The target is a bacterial four-helix bundle protein.

Target sequence: MAGEQSHRDLIAWQEAMNLVEAVYRVTSIFPKEEAFGLIAQMRRAAISIPSNIAEGAARNSSREFFQYLGVATASMAELETQLELAERLKILAKDTDILVRVRRVGRLVNSLRNSFRRGSSSL

Starting minibinder sequence: SKKKKSSSEMAEEVVKFLRQAIEKMKAKSSPDDKSKFEAVLEALEQGDNEAMLELVKFVSNYQLNLKQLVYLYVDGDYEDVLETVELYLSQ

Predicted starting complex, target first:
């Protein structure tokens, strides 16, 4: 019965999609010399997050979902590192709401992933 | 000191909003799934965290938001519960 819309109901996926939009907005005002550097890398890392959530959900396997959520958490760490770098280089403004969104999505993805570790482990 | 009193007040608020979110999930669920949401709501009212965890141990992808919220709540991550509930209820 699982349809192609199952991941669309997930709060983690919805917020990851909002994060991608925010990354595109923020990077649109980065210096153009970063087009193939930070802009490209940050957008790629951001897109990977909801993409892996959706792919994991489509597998209908808790073990596979856990693995895809692992890839999503790795992409979260990469993006957060890139945002901190952009801030240190003064390309990204210090008080943007994108850092709040990154941390929120990170908590959502981590908590979803952790629910499979506890729920699927026997003693 | 004041953190413990604030945590107790937070816990009561969390249960209230968590209940609202689960009720909304139940209202949108298929008839076959309503009994699981009802059981989770009863366990929440009883403060039976172990029952809540058992009830969401195996859920379909359509119930993953419920699983996520229950784990956050049982772990005591109340601010994250409220944040996630706010996102869900604002839809």
């Amino acid at each position: 019965m699982a349809g192609e819309q199952s991941h669309r109901d997930l709060i983690a996926w919805q917020e990851a999609m909002n994060l991608v939009e925010a990354v595109y907005r923020v990077t649109s005002i980065f210096p153009k010399e970063e087009a193939f550097g930070l802009i490209a890398q940050m957008r790629r890392a951001a897109i990977s997050i909801p993409s892996n959530i959706a792919e994991g959900a489509a597998r209908n396997s808790s073990r596979e979902f856990f693995q895809y959520l692992g890839v999503a958490t790795a992409s979260m760490a990469e993006l957060e590192t890139q945002l901190e770098l952009a801030e240190r280089l003064k390309i990204l403004a210090k008080d943007t709401d994108i850092l709040v969104r990154v941390r929120r999505v990170g908590r959502l993805v981590n908590s979803l992933r952790n629910s499979f570790r506890r729920g699927s482990s026997s003693l | 000191s004041k953190k413990k009193k604030s945590s107790s007040e937070m816990a009561e608020e969390v249960v209230k909003f968590l209940r609202q979110a689960i009720e909304k999930m139940k209202a949108k669920s298929s008839p076959d799934d309503k009994s699981k949401f009802e059981a989770v709501l009863e366990a929440l009212e009883q403060g039976d965290n172990e029952a809540m965890l058992e009830l969401v141990k195996f859920v379909s992808n359509y119930q993953l938001n419920l699983k996520q919220l229950v784990y956050l709540y049982v772990d005591g991550d109340y601010e994250d519960v409220l944040e996630t509930v706010e996102l869900y209820l604002s839809q």

All structures and binding outcomes described here come from computation, and none has been measured.

The first candidate carries K57G, which is computed to be neutral. Binder K57, in helix 3, only grazes target G119, and glycine makes no steady contact. A hydrogen bond from binder N61 to the backbone of target A57 also disappears. The lysine seems to contribute little, and the starting design remains the parent.

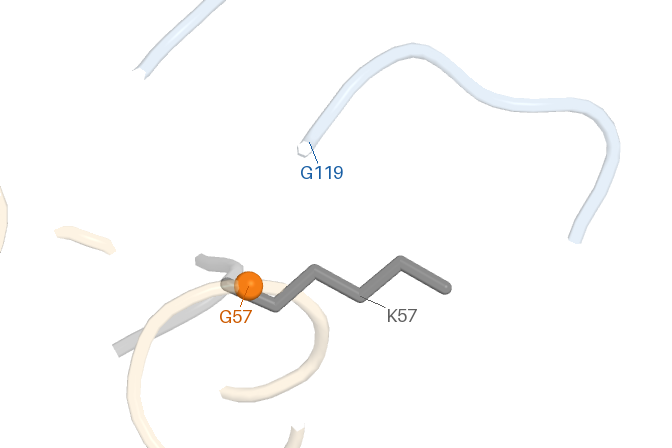
K57G near target G119, with the old side chain in gray, the new one in orange and target residues in blue. Here and below, any dashes link polar atoms that lie close in one sampled model; only those that persist from model to model count as bonds in the text.

E83D/Y88F, a pair of changes in helix 5, is computed to be unfavorable. In the parent, E83 forms a salt bridge with target R107 and Y88 rests against target I11. The candidate cannot be placed on the target with confidence. Aspartate shortens the reach of the charge and phenylalanine lacks the hydroxyl, but we cannot tell which matters.

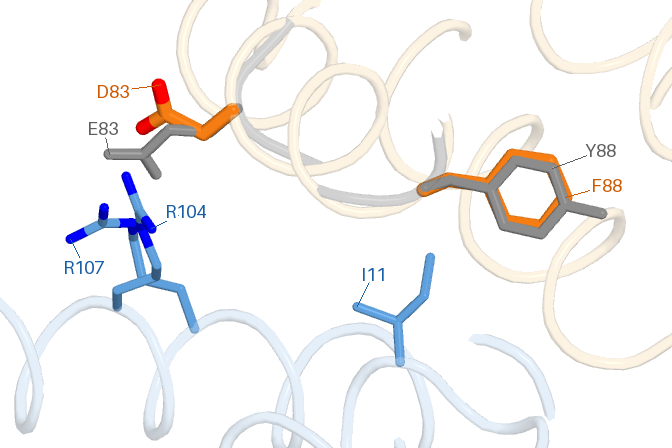
E83D/Y88F with target I11, R104 and R107.

For F58Y, the computed effect is negligible. Binder F58 only brushes target G119, and the tyrosine finds no lasting partner, so its hydroxyl appears to add nothing.

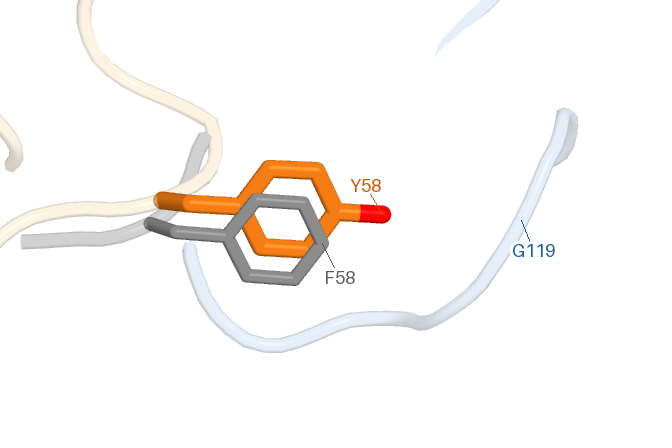
F58Y near target G119.

N65T is also computed to be neutral. In helix 4, N65 hydrogen-bonds to the backbone of target D9 and I11 and packs against L10 and I11. Threonine directs its hydrogen bonds to D9 alone, and the pose shifts. Binder L64 and L72 pick up packing, while N61, K67 and Q68 give up contacts. The gains and losses apparently cancel, and the parent stays.

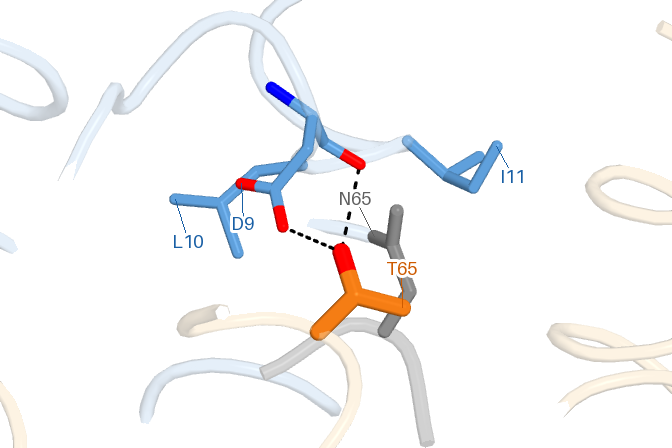
N65T with target D9, L10 and I11.

The combination L64P/L87K is computed to be strongly unfavorable, and no reliable pose emerges. In the parent, L64 lies against target L10, F65 and F116, while L87 lies against I11, E15 and L108. Altering two largely hydrophobic contacts at once may be more than this parent can bear, though the candidate does not separate their effects.

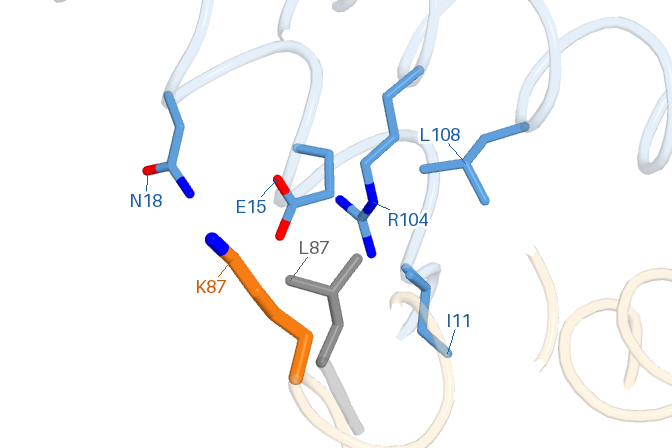
The L87K change with target I11, E15, N18, R104 and L108.

At the binder's C-terminus, Q91L is computed to be unfavorable. The glutamine hydrogen-bonds to target Q14, which a leucine side chain cannot do. Losing that bond may contribute, but the candidate's pose is too uncertain to confirm it.

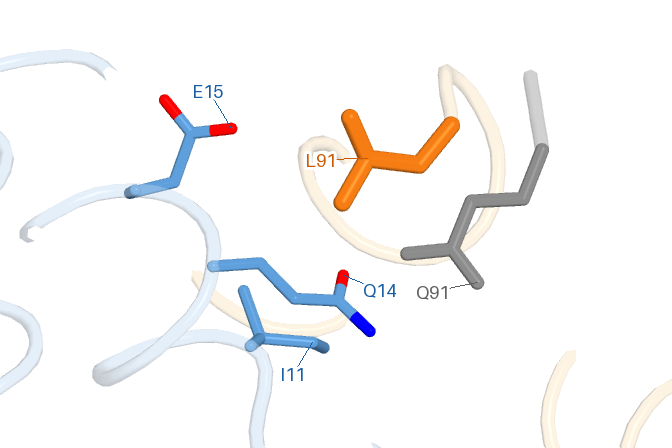
Q91L with target I11, Q14 and E15.

K67G is computed to be favorable and becomes the parent. In helix 4, K67 hydrogen-bonds to the backbone of target S115 and packs against S115 and F116, whereas glycine scarcely reaches S115. The pose shifts, so that binder V56 packs against target S115, binder S60 hydrogen-bonds to it, and binder Y71 meets target S111. The binder gives up its salt bridges from D75 to target R118 and from E83 to R107, along with N61's bond to target A57.

A plausible reading is that removing the long lysine lets helix 3 settle against the target. A side chain can make contacts of its own and still obstruct a better arrangement.

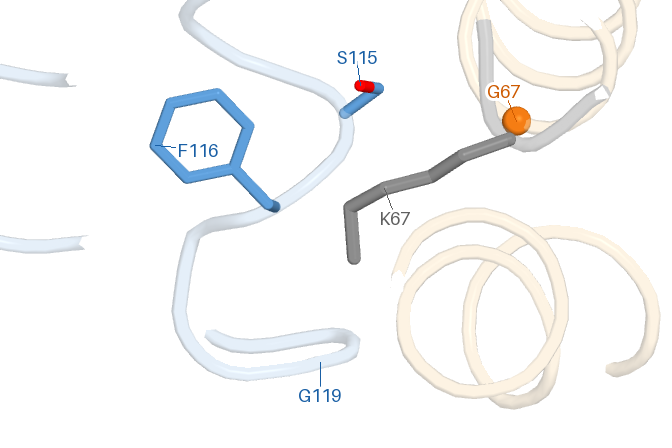
K67G with target S115, F116 and G119.

On this parent, K57N makes no appreciable computed difference. Binder K57 now lies near target R118, another positive charge. Asparagine removes that pairing, packs against R118 and hydrogen-bonds to its backbone. These contacts look helpful, yet they bring no clear predicted gain, and the change is not kept.

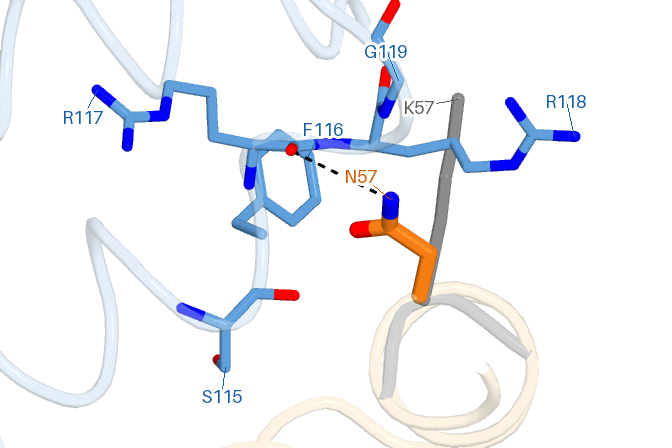
K57N with target S115, F116, R117, R118 and G119.

With K57F/L64P, the computed outcome is favorable, and both changes pass into the parent. F57 replaces the positive charge near target R118 with a ring that packs against target S62, F116 and R118. Binder L64 touches only target L10 in the outgoing parent, while P64 touches both L10 and F116. Elsewhere, binder S60 gains packing on target S115, Y71 a hydrogen bond to N114, and Y88 packing on I11, although E83 loses its packing on R104.

An aromatic ring suits the surface offered by F116 and the long arginine side chain. Proline is probably tolerated because position 64 lies at the beginning of helix 4, where its missing backbone NH costs little. Neither change can be credited alone, but the earlier L64P/L87K result evidently does not rule out proline here.

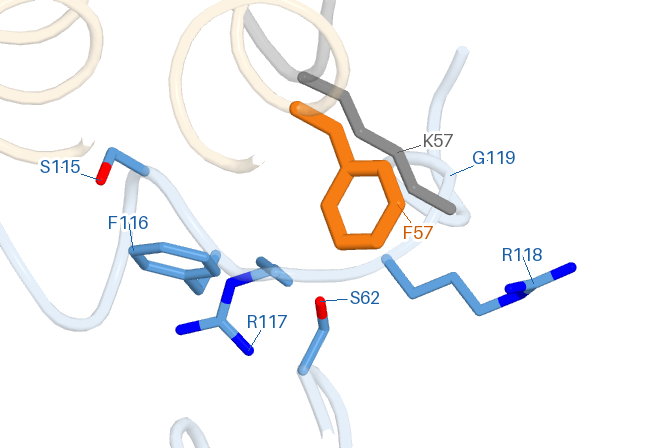
The K57F change with target S62, F116 and R118 and the neighboring S115, R117 and G119.

P64A/Y71L is computed to be unfavorable. A64 still touches target F116 but loses L10. L71 preserves the tyrosine's packing on target S111, N114 and S115, but cannot supply its hydrogen bond to N114. Binder Q91 also loses its packing on target Q14. The reduced packing at 64 and the missing hydroxyl at 71 are both reasonable suspects.

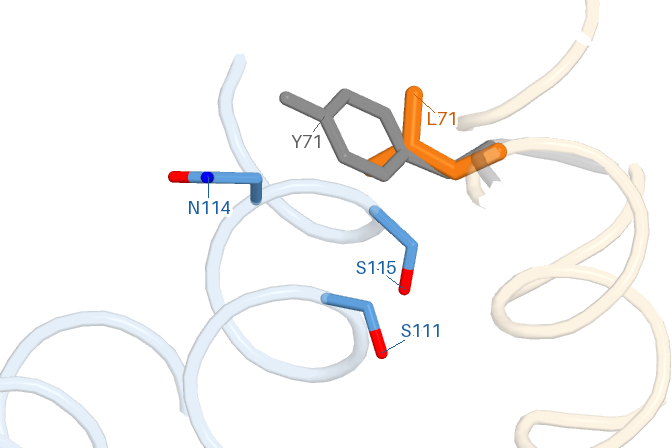
The Y71L change with target S111, N114 and S115.

Made by itself, L87K is computed to be favorable, and this candidate takes over as parent. The contacts do not explain why. L87 packs against target I11 and E15, whereas K87 gives up that packing and sits near the like charge of target R104. Binder Y71, D80 and T84 also lose packing, on target S115, R107 and L108 respectively. The parent now contains both L64P and L87K, a pair computed to be strongly unfavorable in the starting design. Their effect therefore depends on the rest of the binder, which here includes F57 and G67.

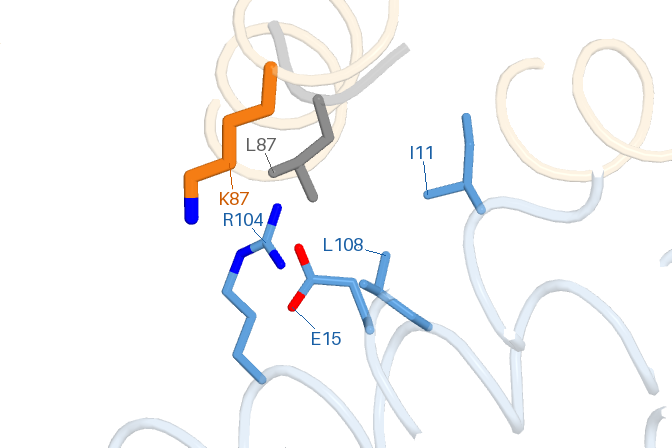
L87K with target I11, E15, R104 and L108.

The computed effect of S7G/S8G is neutral. These helix 1 positions have no steady contact with the target as either serine or glycine. Binder P64 gains a contact with target E4, without a clear predicted benefit, and the serines stay.

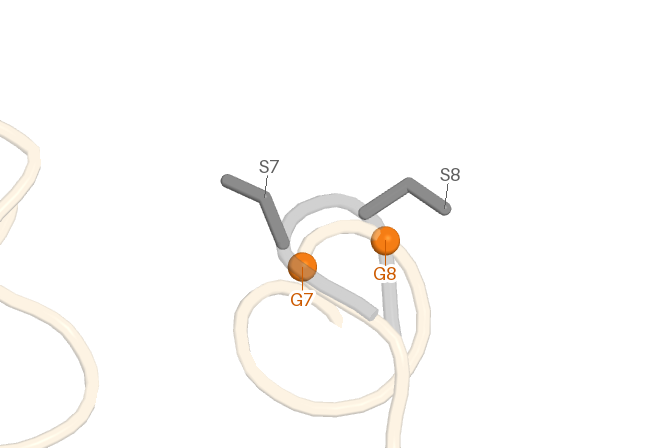
S7G/S8G, with no target residue close enough to be drawn.

V74A/D75F is computed to be unfavorable. Neither helix 4 position holds a steady target contact before or after the change. In helix 5, binder D80, T84 and K87 gain packing on target R107, L108 and I11 respectively, but T84 loses its hydrogen bond to target R104. Any effect of the pair seems to be indirect.

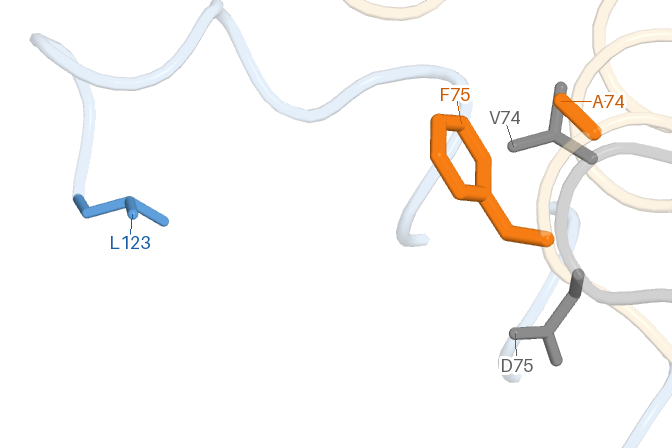
V74A/D75F near target L123.

V74A alone is likewise computed to be unfavorable, so D75F is not needed to produce a penalty. Position 74 still makes no steady target contact. Binder P64 gains packing on target M1 and Q91 a hydrogen bond to target Q14, but the bond from binder T84 to target R104 is again lost. Valine may support the binder's own packing and so help position helix 5, though that is an inference.

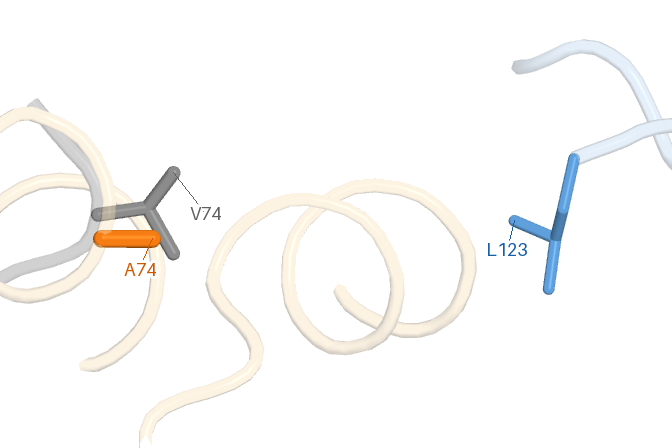
V74A near target L123.

For Q68K, the computed result is strongly unfavorable. Binder Q68 hydrogen-bonds to target S111 and the backbone of L108, and packs against S111 and L112. With lysine there is no dependable pose. Glutamine's neutral amide can both donate and accept hydrogen bonds, whereas lysine only donates and would probably bring a poorly accommodated charge into this closely packed site.

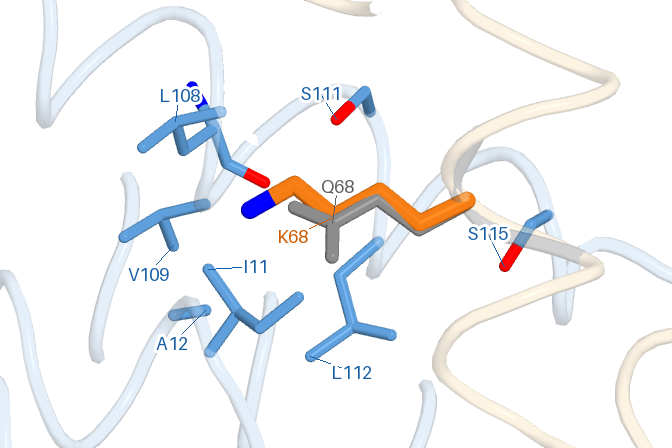
Q68K laid onto the parent's pose, with target L108, S111 and L112 and the surrounding I11, A12, V109 and S115.

S60Y, too, is computed to be strongly unfavorable. Binder S60 hydrogen-bonds to both the side chain and the backbone of target S115, and fits against S115 and F116. The tyrosine candidate cannot be confidently positioned. Although it retains a hydroxyl, its ring moves that group much farther out and likely crowds a space that suits serine.

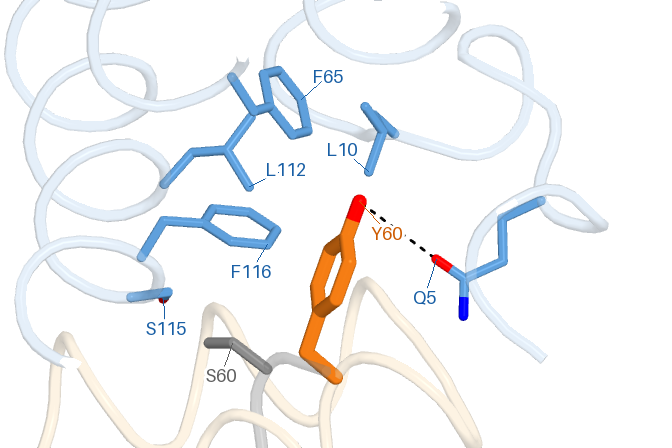
S60Y with target S115 and F116 and the surrounding Q5, L10, F65 and L112.

The best design overall carries K57F/L64P/K67G/L87K. It is predicted to bind far better than the starting design, and its interface is modelled with confidence.

Final sequence: SKKKKSSSEMAEEVVKFLRQAIEKMKAKSSPDDKSKFEAVLEALEQGDNEAMLELVFFVSNYQPNLGQLVYLYVDGDYEDVLETVEKYLSQ

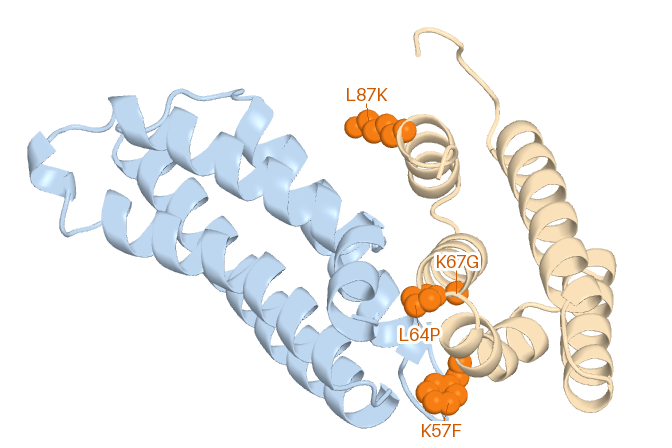
The final complex, with the target in pale blue, the binder in pale orange and the side chains that differ from the start as orange spheres.

The predictions favor a binder that fits closely along the target's helix from L108 to F116 and also covers L10 and I11. Binder position 68 is best left as a neutral amide that bonds to target L108 and S111, and position 60 as a small hydroxyl side chain facing S115. Glycine at 67 appears to make room for V56 and S60 to approach. Around target F116, the favored combination is an aromatic ring at binder 57 and a compact proline at 64, retained alongside Y71 and its hydrogen bond to target N114. A polar residue at binder 65, either asparagine or threonine, can engage the target backbone at D9.

Binder helix 5 supplies the rest of the modelled interface. The acidic D80 and E83 pair with target R107 and R104, T84 hydrogen-bonds to R104, and Y88 packs against I11, Q14 and E15 while bonding to E15. Lysine at 87 is favored in this background, for reasons the contacts leave open.

The predictions argue most strongly against bulk at binder 60 and lysine at 68. They also discourage trimming V74 to alanine, the pairs E83D/Y88F and P64A/Y71L, and, at least in the starting design, Q91L. The changes tried at 7, 8 and 58 offer no computed gain, and any change needs reassessing once the parent's pose has shifted.